Researcher: This site on a SOS1/NGEF-like PH domain-containing protein from Rhabditomorpha mixes aromatic and methionine side chains with lysines and an exposed strand edge. How does a nanobody cover the greasy parts while satisfying the polar ones?

The target sequence is: MDSFEVAEGDEPSKERYVFLFKNKLMITDKNDRTTPATYTHCATIRLDKYTVTTHALHEDTIILKPKELGLPQFSLKPKDSGTAEYVRKAWLKDIAEEQEAYGKRAF

The starting nanobody is: DVQLVESGGGLVQPGGSLRLSCAASESNYISGHMAWYRQGPGEQRELVAVILSGGSLVYADSVKGRFTISRDNAKNMVYLLMSNLRPEDTAVYYCNRDDQEPWGQGTQVTVSS

The predicted pose of the binder on its target:
Amino acid sequence: MDSFEVAEGDEPSKERYVFLFKNKLMITDKNDRTTPATYTHCATIRLDKYTVTTHALHEDTIILKPKELGLPQFSLKPKDSGTAEYVRKAWLKDIAEEQEAYGKRAF
Amino acid sequence: DVQLVESGGGLVQPGGSLRLSCAASESNYISGHMAWYRQGPGEQRELVAVILSGGSLVYADSVKGRFTISRDNAKNMVYLLMSNLRPEDTAVYYCNRDDQEPWGQGTQVTVSS
């Protein structure tokens, strides 16, 4: 789990907490002052329905392009500029591994 | 294959409470992340709550503040405490890990006056 500035479609970006599960990313908003930490679900991204790339001009930004009509594009920009390259690299690797694993299960 | 058995559903009046239980056939299965889903009449199955292996919790906005997910590792059980129930909470409730097989039979919750 990491925090990102997340843009969905043409909407302005917002701070979100992103979790990776089997074949999905869960986009959440963090609830204040809870023990244990709690989050509110905002969106689920089915990874088999998306192509993952980096932004042409902003290499720290992860782009999720939909394969299907009617699904929104997402952009994920790591919030801390000091760790952004590390975070982007780790997330791209983990997403690619999950997409590959899903493809094997589907056959 | 693990088997998942949901229980604790029933008929309840609006404002009432229920506690759902989820049993898994394999030891330590529920120590990873686990979730509750529900499917109402004519609706797609939707996420209700998640408990992460580290103990953090995720809730759907529609149930936040009313439902509590928990687990008991010693009993290999996951729970959903539902309070202040509303008619729109009427659904079959399922526990699952990743919104995929295996699925249990679910447990029906009906909120009606």

Modeller: All structures and outcomes here are computed predictions, untested by experiment. Numbering runs sequentially along each chain, without an antibody scheme. Initially, the binder's CDR2 pairs its backbone with the target's strand at Tyr39 and His41 and covers target Phe19, Phe21 and Met26, while CDR3 reaches target Lys22. Each round is compared with the best design so far, the reference.

Researcher: The first round changes binder valine 58 to phenylalanine. The valine rests against target Met26, Tyr39 and His41. Is predicted binding better or worse?

Modeller: Much worse. The model cannot place the variant reliably. A bulky ring probably crowds the space beside the paired strands.

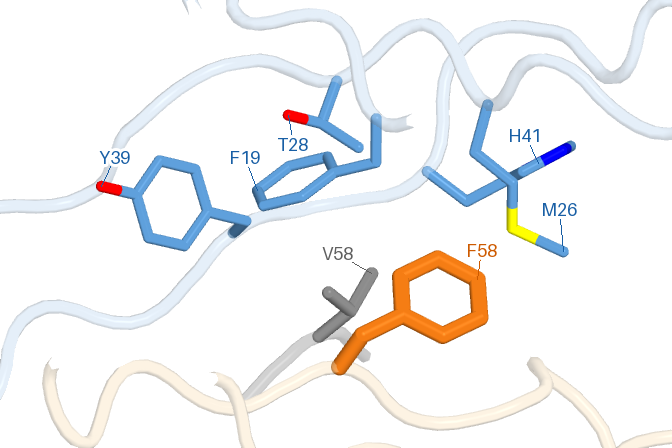
Valine 58 to phenylalanine near target Met26, Tyr39 and His41, with the old side chain gray, the new one orange and target residues blue. These views use one predicted model apiece and draw its polar contacts as dashes; some don't hold up in repeat predictions, and the text doesn't count them.

Researcher: Next are leucine 52 to isoleucine and leucine 57 to glycine. The first leucine touches target Phe19 and Phe21; the second touches Pro36 and Thr38 and makes backbone hydrogen bonds with Ala37 and Tyr39. Is the modelled binding tighter or looser?

Modeller: Looser. Isoleucine keeps both phenylalanines, but glycine retains only the Tyr39 bond. Binder Ser56 picks up target Ala37, while binder Tyr37 and Lys64 lose hydrogen bonds. Glycine's flexibility may loosen the strand, though either mutation could be responsible.

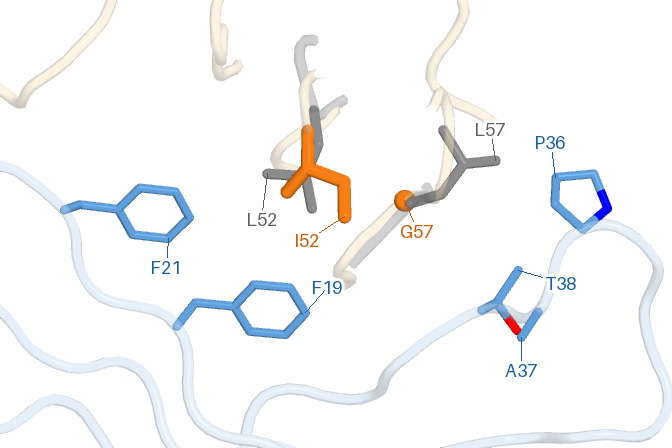
Leucine 52 to isoleucine and leucine 57 to glycine, with target Phe19, Phe21 and Thr38.

Researcher: Does valine 58 to asparagine, again beside target Met26, Tyr39 and His41, weaken predicted binding?

Modeller: Yes, greatly, and no dependable complex emerges. Asparagine is near valine's size, but burying its amide probably costs hydrogen bonds to water that go unreplaced.

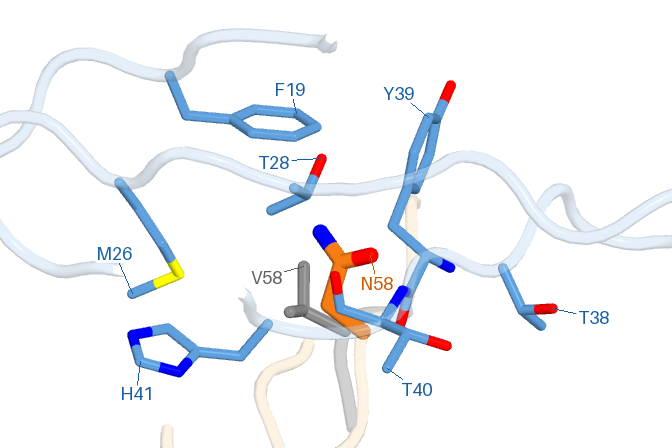
Valine 58 to asparagine, laid onto the earlier pose, with target Met26, Tyr39 and His41.

Researcher: Say we change serine 56 to isoleucine and valine 58 to isoleucine. Both original residues touch target Tyr39, and the valine also meets Met26 and His41. Predicted gain, loss or no real change?

Modeller: A gain, and this becomes the reference. Both isoleucines reach target Phe19 and keep Tyr39; binder Ile58 also adds Thr28 and keeps His41, though Met26 drops away. Fuller hydrophobic coverage seems to outweigh hydrogen bonds lost by binder Leu57 and Lys64. The credit belongs to the pair.

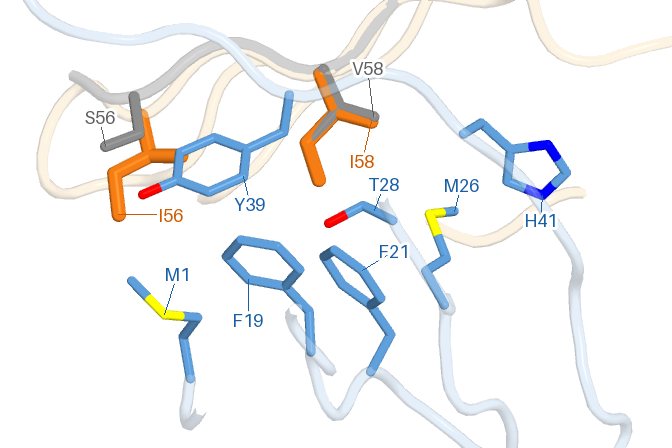
Serine 56 to isoleucine and valine 58 to isoleucine, with target Phe19, Thr28 and Tyr39.

Researcher: Now leucine 57 to valine and isoleucine 58 to proline. The leucine's backbone bonds to target Tyr39, and the isoleucine contacts Phe19, Thr28, Tyr39 and His41. Would this be expected to bind less well?

Modeller: Yes, far less well, with no trustworthy placement. Proline restricts the backbone and lacks an amide hydrogen, so it plausibly distorts the pairing strand. The valine's share is unknown.

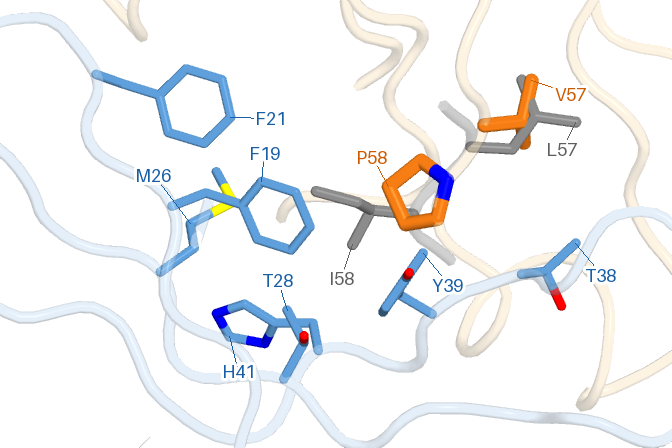
Leucine 57 to valine and isoleucine 58 to proline, laid onto the earlier pose, with target Thr38, Tyr39 and His41.

Researcher: Take isoleucine 56 to threonine with isoleucine 58 to leucine. Both isoleucines touch target Phe19 and Tyr39, and the second also Thr28 and His41. Is that a computed gain or loss?

Modeller: Seemingly a large loss. Threonine keeps its contacts, but leucine lets go of target His41, and binder Val50 leaves target Met26. Leucine branches farther from the backbone than isoleucine and may fit poorly, although the pair doesn't isolate it.

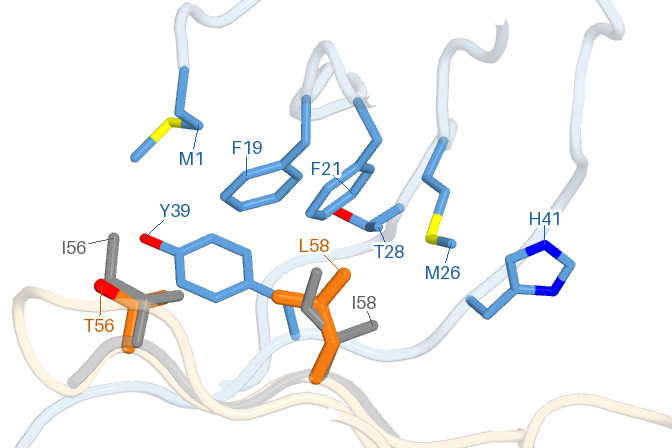
Isoleucine 56 to threonine and isoleucine 58 to leucine, with target Phe19, Tyr39 and His41.

Researcher: Do leucine 52 to phenylalanine and aspartate 98 to arginine leave predicted binding better or worse? The leucine lies on target Phe19 and Phe21, the aspartate against Lys22.

Modeller: Far worse, and the binding arrangement becomes uncertain. The ring may be too large, or arginine may be repelled by target Lys22 and Lys24.

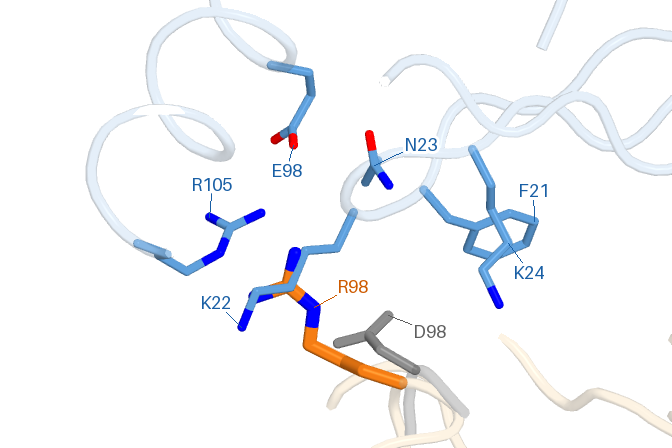
Aspartate 98 to arginine, laid onto the earlier pose, with target Phe21, Lys22 and Lys24.

Researcher: What about histidine 33 to tryptophan and aspartate 98 to asparagine? The old residues touch target Phe21 and Lys22, respectively. Tighter or looser in the model?

Modeller: Looser. Tryptophan spans target Phe21 and Met26, but binder Val50 loses both. Asparagine only grazes target Lys22 and Lys24, while binder Asp99 forms a salt bridge with the latter. The big ring may displace its neighbor, though the removed charge could also matter.

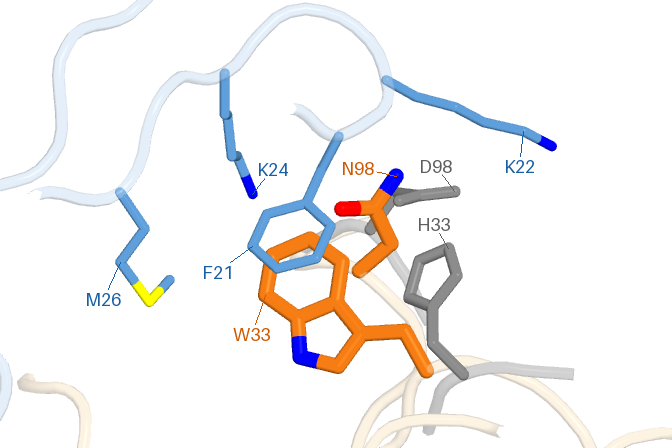
Histidine 33 to tryptophan and aspartate 98 to asparagine, with target Phe21, Lys22 and Met26.

Researcher: Then histidine 33 to tyrosine and tyrosine 59 to glutamine. The histidine contacts target Phe21; the tyrosine touches Thr38 and pairs its backbone with Tyr39 and His41. Is a weaker binder predicted?

Modeller: Yes, weaker. The new tyrosine keeps target Phe21, and glutamine keeps the backbone bonds but loses Thr38. Binder Val50 again leaves target Phe21 and Met26. Lost packing seems to outweigh a new salt bridge from binder Asp98 to target Lys24.

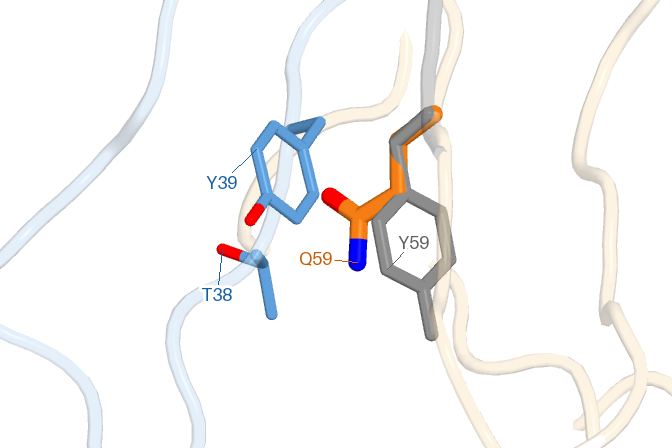
Tyrosine 59 to glutamine, with target Thr38 and Tyr39.

Researcher: Suppose we change only aspartate 98 to leucine, where the aspartate sits against target Lys22. Does the model show a gain, a loss or no change?

Modeller: A gain, so it joins the reference. Leucine lies against target Phe21, and its backbone hydrogen-bonds to Lys24. Covering the aromatic ring appears more valuable here than a negative charge. Binder Val50 loses target Phe21 and Met26 here too, so that loss alone cannot explain the previous two rounds.

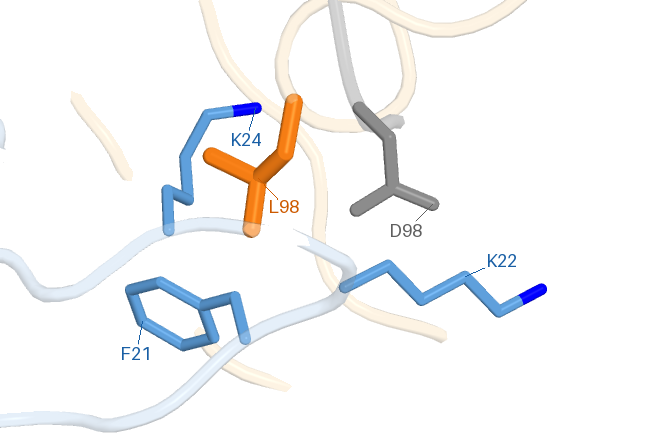
Aspartate 98 to leucine, with target Phe21, Lys22 and Lys24.

Researcher: Would leucine 52 to aspartate with isoleucine 58 to phenylalanine be expected to bind less well? The leucine covers target Phe19 and Phe21; the isoleucine now meets Phe19, Met26, Thr28, Tyr39 and His41.

Modeller: Yes, much less well. Aspartate loses target Phe19, and phenylalanine trades Met26 and His41 for Phe21. A charge against aromatic rings is probably costly, and phenylalanine at 58 has already fared badly alone.

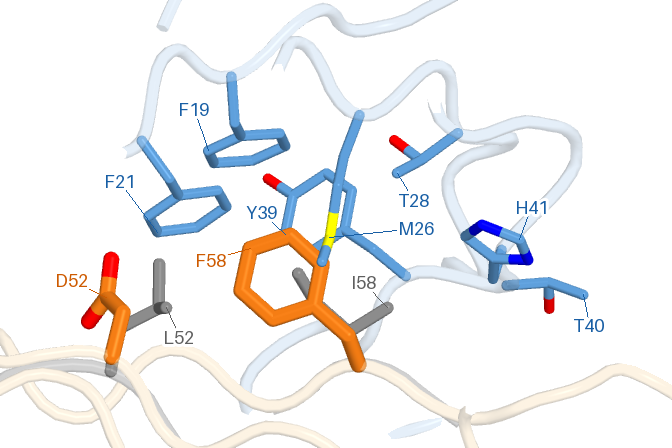
Leucine 52 to aspartate and isoleucine 58 to phenylalanine, with target Phe19, Phe21 and Met26.

Researcher: Is isoleucine 58 to threonine, amid those same target residues, a predicted gain or loss?

Modeller: Seemingly a heavy loss; the model finds no convincing docking. Threonine has nearly the shape of the original valine, with a hydroxyl replacing a methyl. That suggests the position needs nonpolar chemistry as well as branching.

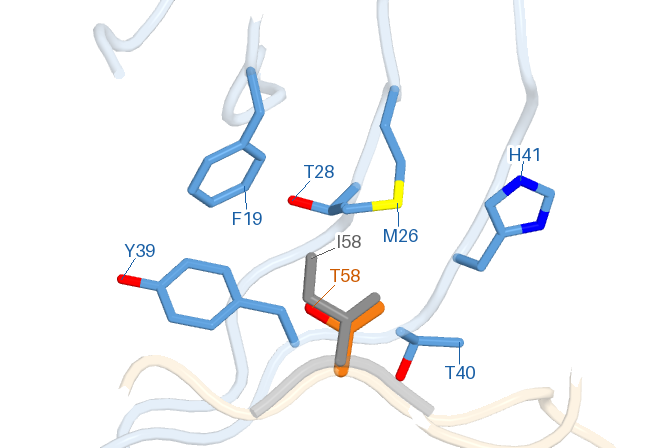
Isoleucine 58 to threonine, with target Phe19, Met26, Thr28 and Tyr39.

Researcher: Next come leucine 52 to valine and glutamine 100 to glutamate. The leucine touches target Phe19 and Phe21, and the glutamine just brushes Lys22. Better or worse, by prediction?

Modeller: Better, and both mutations are carried forward. Valine keeps both rings, glutamate forms a salt bridge with target Lys22, and binder Ile56 reaches target Met1, though binder Leu57 loses target Thr38. The charge pairing is an appealing explanation, but the smaller valine may help too.

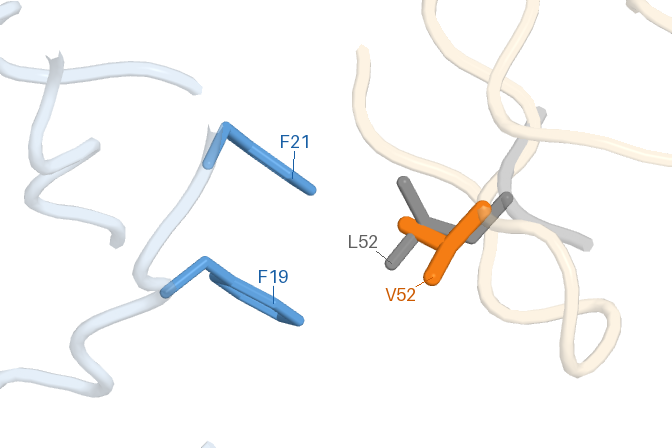
Leucine 52 to valine, with target Phe19 and Phe21.

Researcher: Consider serine 31 to alanine and histidine 33 to asparagine. The serine has no lasting target contact, and the histidine touches target Phe21. Is modelled binding tighter or looser?

Modeller: Neither; it is about the same, so the reference stands. Alanine makes no steady contact either, and asparagine keeps target Phe21, while binder Val52 loses target Phe19. Position 33 apparently doesn't need a ring.

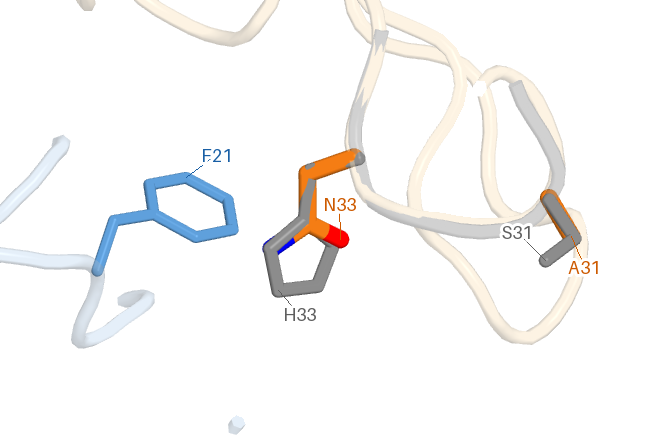
Serine 31 to alanine and histidine 33 to asparagine, with target Phe21.

Researcher: Does valine 50 to tyrosine weaken predicted binding? The valine rests on target Met26.

Modeller: Yes, considerably. Tyrosine touches target Phe21 as well as Met26, but binder Val52 loses target Phe19 and binder Ile56 loses target Met1. The ring probably props the surfaces apart.

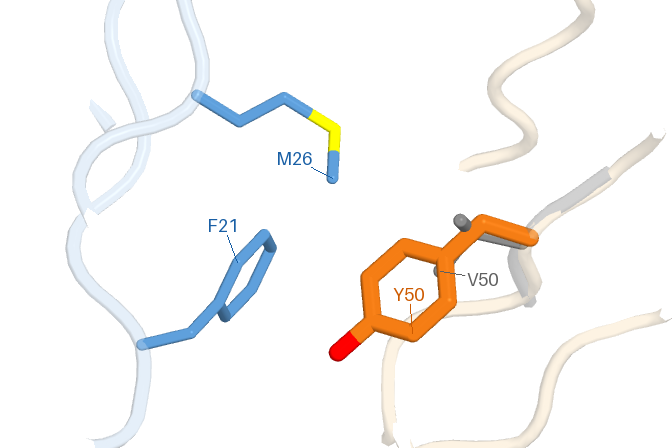
Valine 50 to tyrosine, with target Phe21 and Met26.

Researcher: Say we change isoleucine 58 to tyrosine and leucine 98 to phenylalanine. The isoleucine sits among target Phe19, Met26, Thr28, Tyr39 and His41; the leucine touches Phe21 and bonds to Lys24. Computed gain or loss?

Modeller: A large loss, with no reliable complex. Another ring at 58 is the likely cause, which leaves phenylalanine at 98 hard to judge.

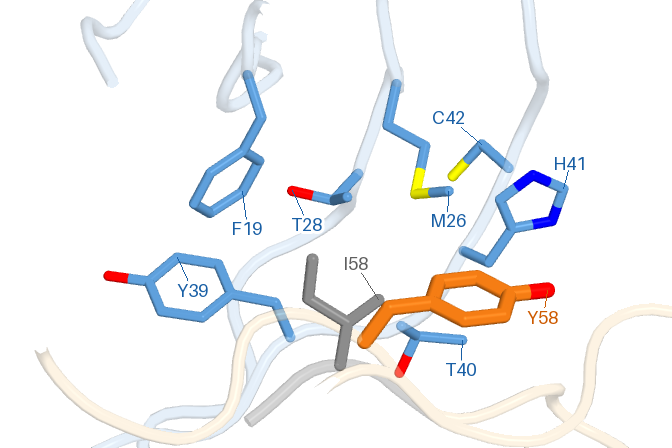
Isoleucine 58 to tyrosine, laid onto the earlier pose, with target Met26, Tyr39 and His41.

Researcher: Would isoleucine 56 to threonine with tyrosine 59 to phenylalanine be expected to bind less well? The isoleucine touches target Met1, Phe19 and Tyr39; the tyrosine touches Thr38 and pairs with Tyr39 and His41.

Modeller: No, about as well, and neither is kept. Threonine loses only target Met1, and phenylalanine preserves the tyrosine's contacts, so the tyrosine's hydroxyl looks dispensable. This also points to leucine at 58 as the trouble in the earlier round with threonine at 56.

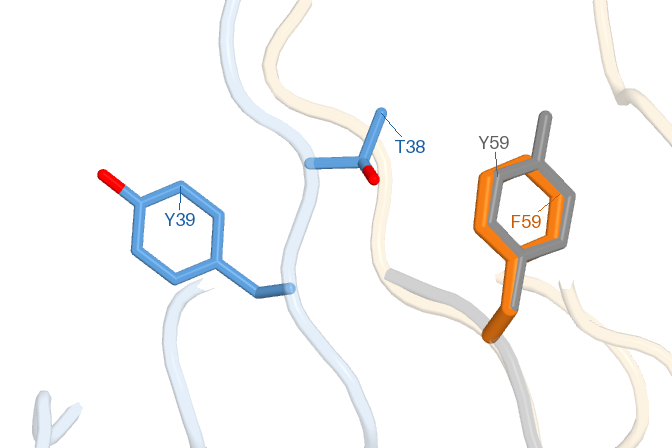
Tyrosine 59 to phenylalanine, with target Thr38 and Tyr39.

Researcher: How about isoleucine 58 to alanine and aspartate 99 to isoleucine? The isoleucine fills its niche by target Phe19, Met26 and Tyr39, while the aspartate only skims Lys24. Predicted gain or loss?

Modeller: Seemingly a severe loss, and the binder's placement is unresolved. Alanine probably leaves a cavity, though removing a negative charge near the target's lysines may contribute.

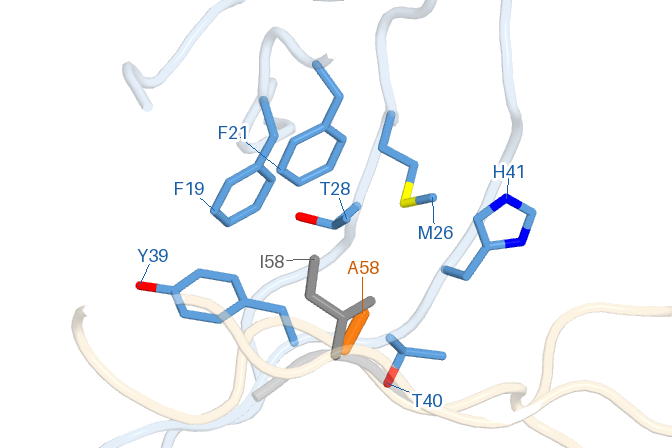
Isoleucine 58 to alanine, laid onto the earlier pose, with target Phe19, Met26 and Tyr39.

Researcher: Do isoleucine 30 to valine and histidine 33 to asparagine leave predicted binding better or worse? The isoleucine makes no consistent target contact; the histidine meets target Phe21.

Modeller: Neither; it looks about equal, and the reference stays. Valine likewise has no steady partner, and asparagine again keeps target Phe21, probably preserving what matters there.

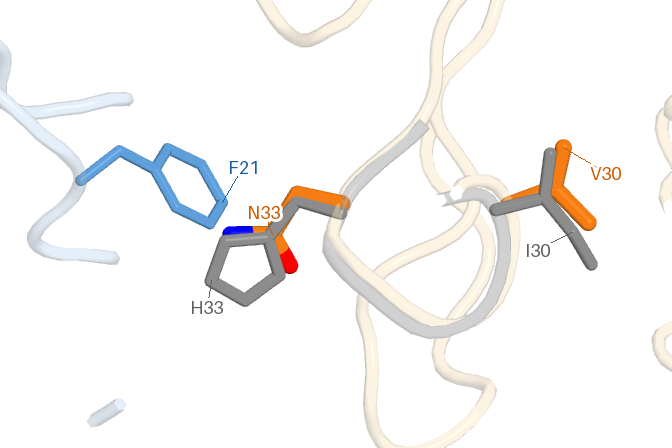
Isoleucine 30 to valine and histidine 33 to asparagine, with target Phe21.

Researcher: Which design is best overall?

Modeller: The one combining leucine 52 to valine, serine 56 to isoleucine, valine 58 to isoleucine, aspartate 98 to leucine and glutamine 100 to glutamate. It is predicted to bind far better than the start, with a confidently modelled interface.

Its sequence is: DVQLVESGGGLVQPGGSLRLSCAASESNYISGHMAWYRQGPGEQRELVAVIVSGGILIYADSVKGRFTISRDNAKNMVYLLMSNLRPEDTAVYYCNRLDEEPWGQGTQVTVSS

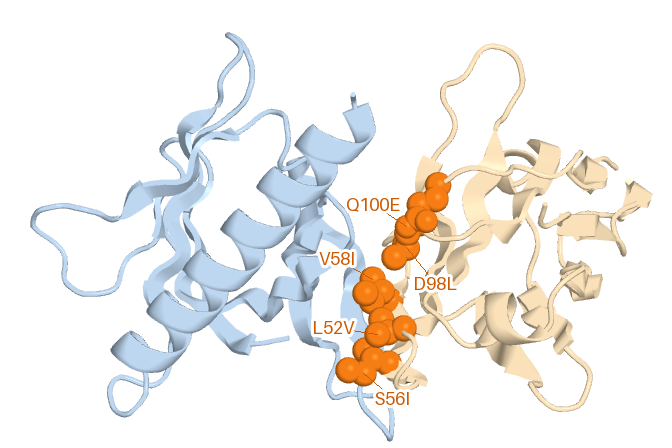
The final complex, target pale blue and binder pale orange, with side chains that differ from the start as orange spheres.

Researcher: What does this target want from a binder?

Modeller: The predictions favor backbone pairing from binder positions 57 and 59 to target Tyr39 and His41, surrounded by compact hydrophobic side chains. Binder position 58 is the most demanding: it wants a nonpolar residue branched next to the backbone, isoleucine in the best design, among target Phe19, Met26, Thr28, Tyr39 and His41. Binder Val50, Val52 and Ile56 extend that coverage, and Leu98 covers target Phe21. Binder Glu100 supplies a negative charge for target Lys22. Position 59 accepts tyrosine or phenylalanine, while 56 appears to tolerate threonine and 33 asparagine.

The predictions disfavor rings at 50 or 58 and polar residues at 58. On less direct evidence from paired mutations, they also argue against leucine, alanine or proline at 58, glycine at 57, charge or bulk at 52, larger rings at 33, and arginine at 98 beside the target's lysines.